The target is SufE, an Fe-S metabolism protein from Shewanella.

Target sequence: MNSAPPQTKLNDSDFQEFLQLQQHQAESIAQATNWQDKYRQLMQLSKQMTKFAPSLQHDDALVQGCESKAWVYHRKLGNKHYFIADSEARIVKGLIALLLLACQGKTTEELQRFDARDHFHYLGLEGQLSPSRANGLYALVNTIQAAAAC

Starting minibinder, 93 residues: GEAFVAEAAALVKQLRQLAKNPELKRAIQPLRRALAALERDGGRSPAEQEEFVRRLEAYRRLVRRIVTEDWLREFVYDDVKQVRKARRRQQRQ

A model of the two together, with the target as the first chain:
Amino acid sequence: MNSAPPQTKLNDSDFQEFLQLQQHQAESIAQATNWQDKYRQLMQLSKQMTKFAPSLQHDDALVQGCESKAWVYHRKLGNKHYFIADSEARIVKGLIALLLLACQGKTTEELQRFDARDHFHYLGLEGQLSPSRANGLYALVNTIQAAAAC
Amino acid sequence: GEAFVAEAAALVKQLRQLAKNPELKRAIQPLRRALAALERDGGRSPAEQEEFVRRLEAYRRLVRRIVTEDWLREFVYDDVKQVRKARRRQQRQ
């Protein structure tokens, strides 16, 4: 029996319930007074994110422009957009957590207005990422915003 | 090339700030010297790239041996892997 494409096996609830994180966790990172503490918390966030089963690590879901493999699936439910995502790199997975805390359940207009540079500056992470990590973050942002525009 | 040097510099900056153990502080110095060699010619020398990666791997192994905090071991491991990927990408171009 051949499996259907991964996205057709996902229920609406898989998208709506994916992010189990709280806004205060992003706020805690923003308020940390040294970046070692910020990084420790970022790595902790990555551990709290759901790990994709191998069937979801499908090449069709790969984020273009991210050096480490990252996968994103999108579903619009009503007028709101939901995402599930994972990465092979723990720091990228933590960045995904922060990104989804800002972007999950938003309307198209809200997502198009999202300023990732300003947001990650507020978190105190802008300028602390290596070039590859920064490029990967913006590739993720572009993927989210492009999906919402459709 | 210059992209590799930028990756290497960003990582060395982070590792220097995270190195609280005297043994790690000492191990950073050869890595900083290898970075300086890369910076002098914009990362064009394969021999200097290889020396930097070799020193970086030695540093990662030291972290694995003496650091007890899992998040820090994982952070260093992932970022060393990322630098190695960046070098391989540059070499294919």

The site combines a helical face of the target (W35, Q36, Y39, R40, M43, K47) with E67 and S68, the segment E88 to I91, and the stretch from Q128 to R133. The binder meets it mainly through helices 1 and 4. All structures and effects on binding described here are computed, not measured. Each design is made from, and compared with, the current lead, initially the starting sequence.

The first design is A10G/Q82N. Binder A10 rests against target S130, while Q82 lies against target E67 and hydrogen-bonds to S68, S132 and R133. The variant is predicted to bind less strongly than the current lead. G10 makes no stable contact, and N82 keeps only a hydrogen bond to S132 and contact with R133. Both side chains lose reach, so either could be responsible.

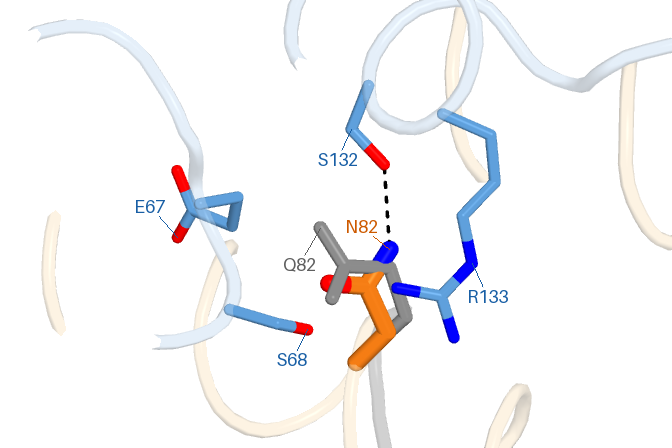
Q82N beside target E67, S68, S132 and R133, with the old side chain in gray, the new one in orange and target residues in blue. These views use one predicted model apiece and draw its polar contacts as dashes; some don't hold up in repeat predictions, and the text doesn't count them.

A86L changes a helix 4 alanine that only grazes target E67. The edit appears beneficial to predicted binding and is carried forward. L86 also only grazes E67, so the contacts do not explain the gain.

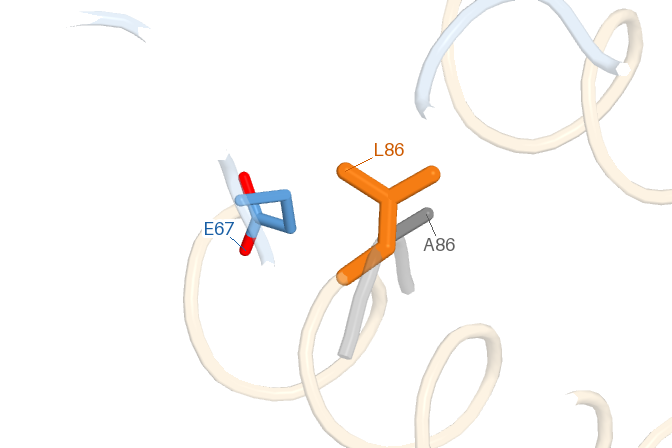
A86L beside target E67.

K85Y replaces a lysine that forms a salt bridge with target E88 and a hydrogen bond to the E67 backbone. With it applied, binding is expected to be reduced. Y85 lies against E67 but makes neither polar interaction, and binder Q82 and R89 no longer press against E67. This acidic patch probably prefers a positive charge to an aromatic ring.

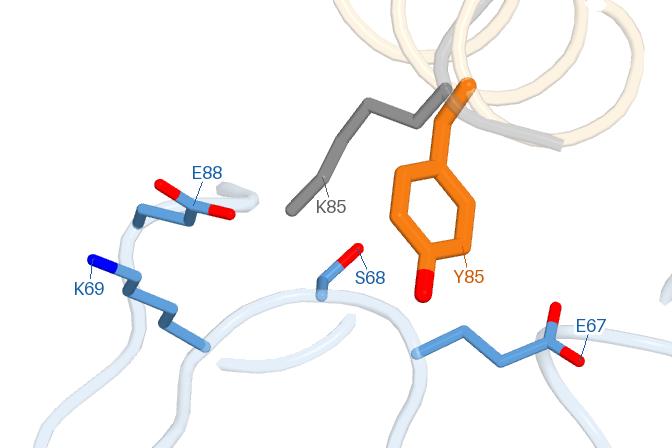
K85Y with target E67, S68, K69 and E88.

W71N alters a tryptophan that sits against target Y39, R40 and M43. The computed verdict is greatly reduced binding. The variant cannot be placed reliably on the target. A small polar amide presumably cannot replace the broad surface that the indole lays across this helix.

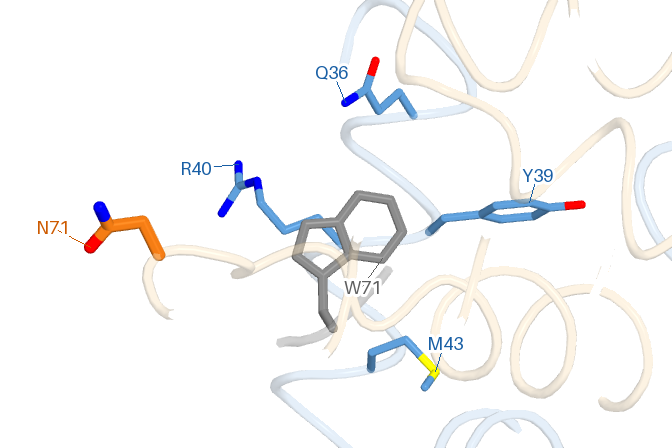
W71N, overlaid on the earlier design's pose, with target Q36, Y39, R40 and M43.

K20P/Q82S changes a loop lysine that has no stable target contact in the current lead, along with the glutamine bonded to target S68, S132 and R133. Predicted binding is worse. P20 only brushes target Q36, and S82 only brushes S132. Serine is probably too short to sustain the glutamine's hydrogen bonds, although the proline may also contribute.

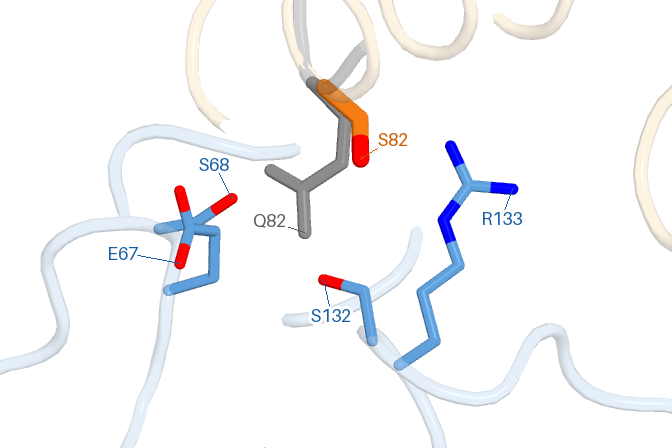
Q82S with target E67, S68, S132 and R133.

In E74D/K85R, the original glutamate pairs with target K47 and touches R90, and the lysine engages target E88 and the E67 backbone. Owing to these edits, the modelled complex strengthens, and this design becomes the current lead. D74 forms its salt bridge with R90 instead of K47. R85 keeps the bridge to E88 while lying against E67 and S68, and binder L86 now settles against E67. Both edits preserve charge and may improve its placement, but their contributions cannot be separated.

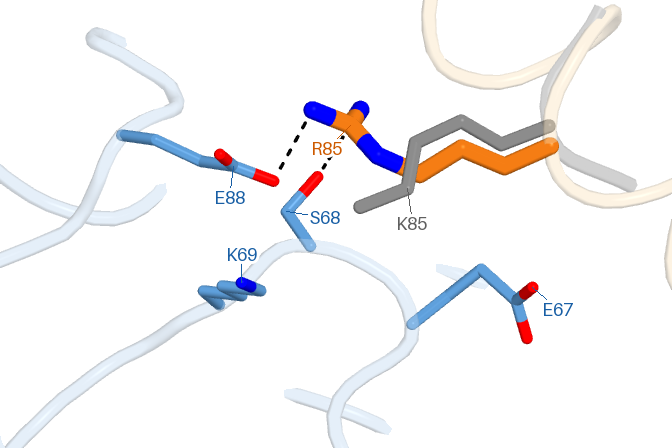
K85R with target E67, S68, K69 and E88.

Q17R/D74P replaces a glutamine that touches and hydrogen-bonds to target W35, and the aspartate paired with target R90. The variant is predicted to bind far less strongly than the current lead. No dependable binding arrangement emerges. Proline removes the charge and may distort helix 4, while arginine may fit poorly beside W35; neither is tested alone.

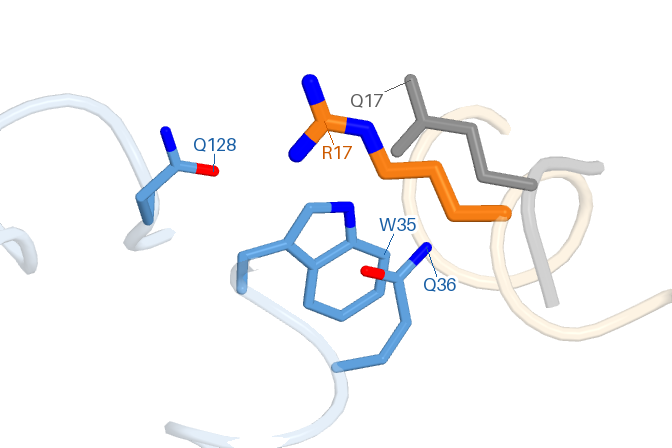
Q17R, overlaid on the earlier design's pose, with target W35, Q36 and Q128.

Q82W acts on the glutamine that contacts target E67 and hydrogen-bonds to S68, S132 and R133. It appears highly detrimental to predicted binding. W82 touches E67 and bonds to S132, but loses S68 and R133, and binder Q14, Q17 and L18 lose interactions with target W35. The bulky ring seems to shift the binder. Together with the shorter replacements, this suggests that glutamine has the right length and polarity here.

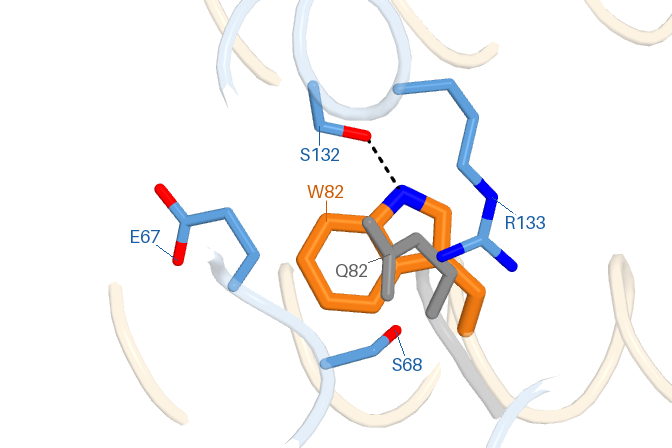
Q82W with target E67, S68, S132 and R133.

V53L/D79N changes a helix 3 valine with no stable target contact and an aspartate that forms a salt bridge with target R133. With these edits applied, binding is expected to be enhanced, and both are carried forward. L53 stays clear of the target, and N79 only grazes I91 and R133. Elsewhere, binder D70 pairs with target K47, F75 meets I91 and Y77 meets R90, while the Q14 bond to Y39 and the D78 bridge to R90 disappear. The gain may reflect a reseating of helix 4, which either edit could cause.

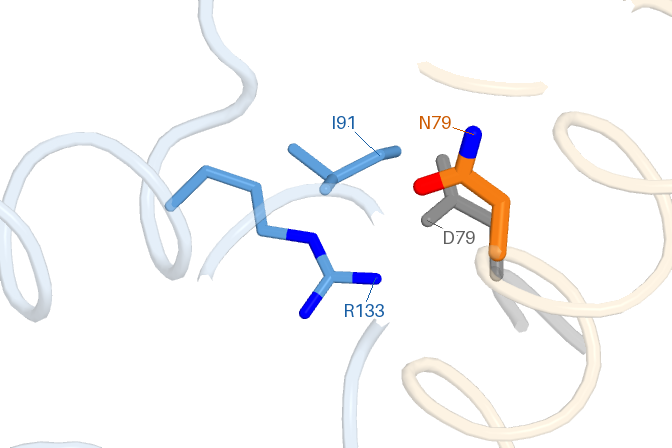
D79N with target I91 and R133.

E7S/D70T replaces the glutamate that hydrogen-bonds to target S130 and S132, and the aspartate paired with target K47. The computed verdict is much weaker binding. S7 and T70 make only glancing contact with those partners, and binder Y77 loses target R90. Removing carboxylates from separate parts of the interface probably loosens it, though the share of each is unknown.

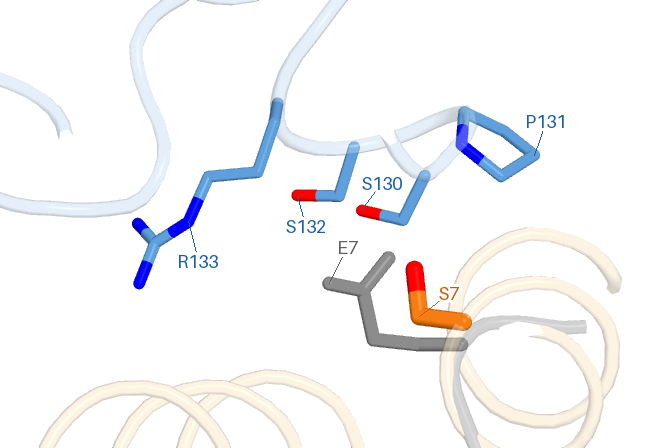
E7S with target S130, P131, S132 and R133.

R89S changes an arginine that lies against target E67 and forms a salt bridge with it. Predicted binding is about equivalent, and the current lead is retained. S89 hydrogen-bonds to E67 instead, which may compensate. The bridge from binder D70 to target K47 also disappears, suggesting that neither charge pair is essential.

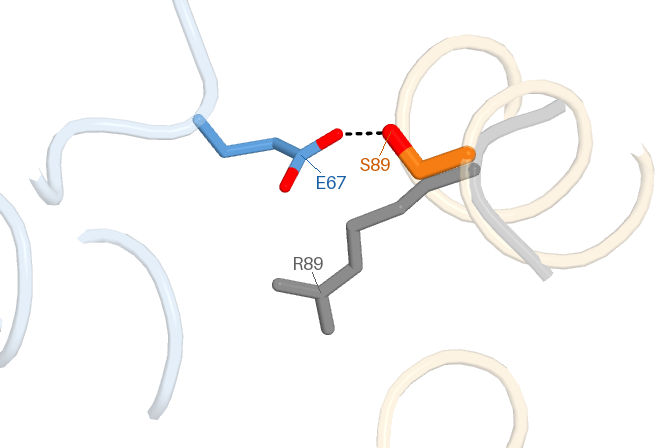
R89S beside target E67.

D78K reverses the charge of an aspartate that nestles against target A89, R90 and I91, bonds to the R90 and I91 backbone, and pairs with R133. Owing to this edit, the modelled complex weakens greatly. K78 still touches R90 and I91 but loses the polar interactions and brings its positive charge close to R90. Repulsion and the loss of an acceptor for backbone NH groups are the likely causes.

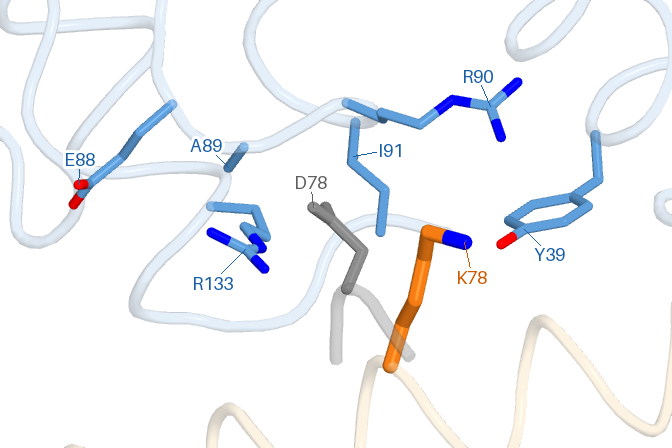
D78K with target Y39, E88, A89, R90, I91 and R133.

L18I/L86G changes the leucines that rest on target W35 and Q36, and on target E67, respectively. The variant is predicted to bind far less strongly than the current lead. I18 moves from W35 toward Y39, binder Q14 and Q17 also lose interactions with W35, and G86 scarcely reaches E67. Poorer coverage of W35 and glycine's low helix propensity are both plausible causes.

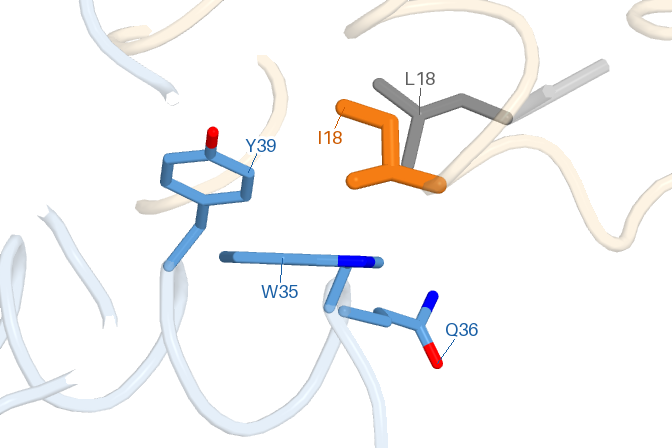
L18I with target W35, Q36 and Y39.

In Q14V/L86H, the original glutamine touches target W35 and hydrogen-bonds to the Q128 backbone, and the leucine touches target E67. The pair appears detrimental to predicted binding. V14 contacts Y39 instead, and H86 hydrogen-bonds to E67. Binder Q17 switches to target Q128 and L18 leaves W35, so the new bonds may not make up for lost contact with that tryptophan.

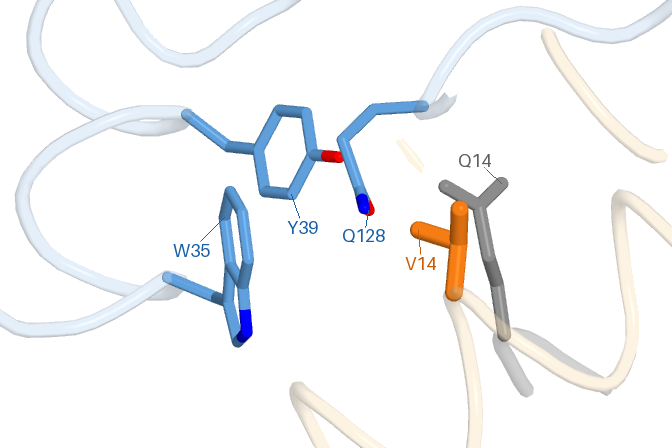
Q14V with target W35, Y39 and Q128.

R85K/L86E replaces the arginine that spans target E67, S68 and E88, and the leucine against E67. With these edits applied, binding is expected to be sharply reduced. K85 keeps the E88 salt bridge and bonds to the E67 backbone, whereas E86 makes no stable contact. Since earlier leads carried K85, repulsion between E86 and target E67 is a likely contributor, though it is not isolated.

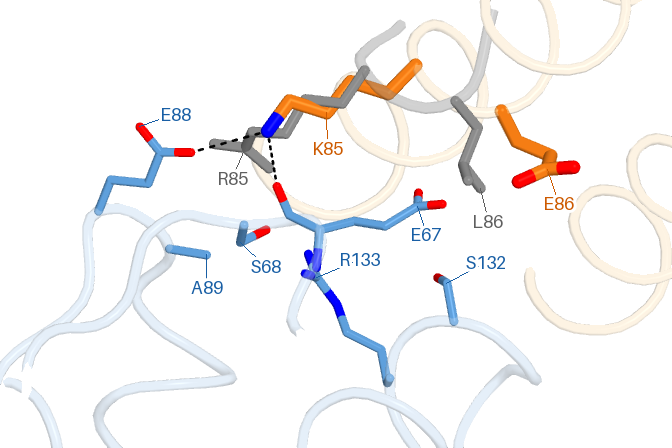
R85K/L86E with target E67, S68, E88, A89, S132 and R133.

The best design carries V53L/E74D/D79N/K85R/A86L. It is predicted to bind far better than the starting design, with a confidently modelled interface.

Final sequence: GEAFVAEAAALVKQLRQLAKNPELKRAIQPLRRALAALERDGGRSPAEQEEFLRRLEAYRRLVRRIVTEDWLRDFVYDNVKQVRRLRRRQQRQ

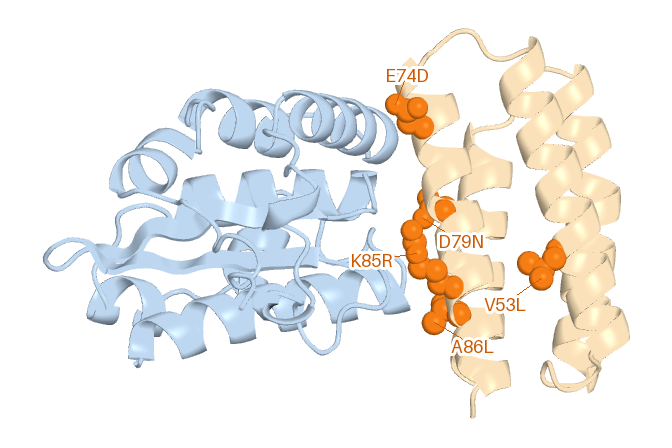
The final complex, with the target in pale blue, the binder in pale orange and side chains that differ from the start as orange spheres.

The predictions favor a binder built around three helix 4 residues: a large aromatic at 71 across target Y39, R40 and M43, an aspartate at 78 against the R90 and I91 backbone and R133, and a glutamine at 82 reaching S132 and R133. They also favor a positive side chain at 85 facing target E88, and leucine at 86 beside E67. Paired edits give less direct support to acidic residues at 7, near target S130 and S132, and at 74, near R90, and to Q14, Q17 and L18 around target W35. Position 89 tolerates serine, and 79 need not be charged. The changes to avoid are a small polar residue at 71, a positive charge at 78, extra bulk at 82 and tyrosine at 85, and probably also a shorter side chain at 82, proline at 74, and glycine or an acid at 86.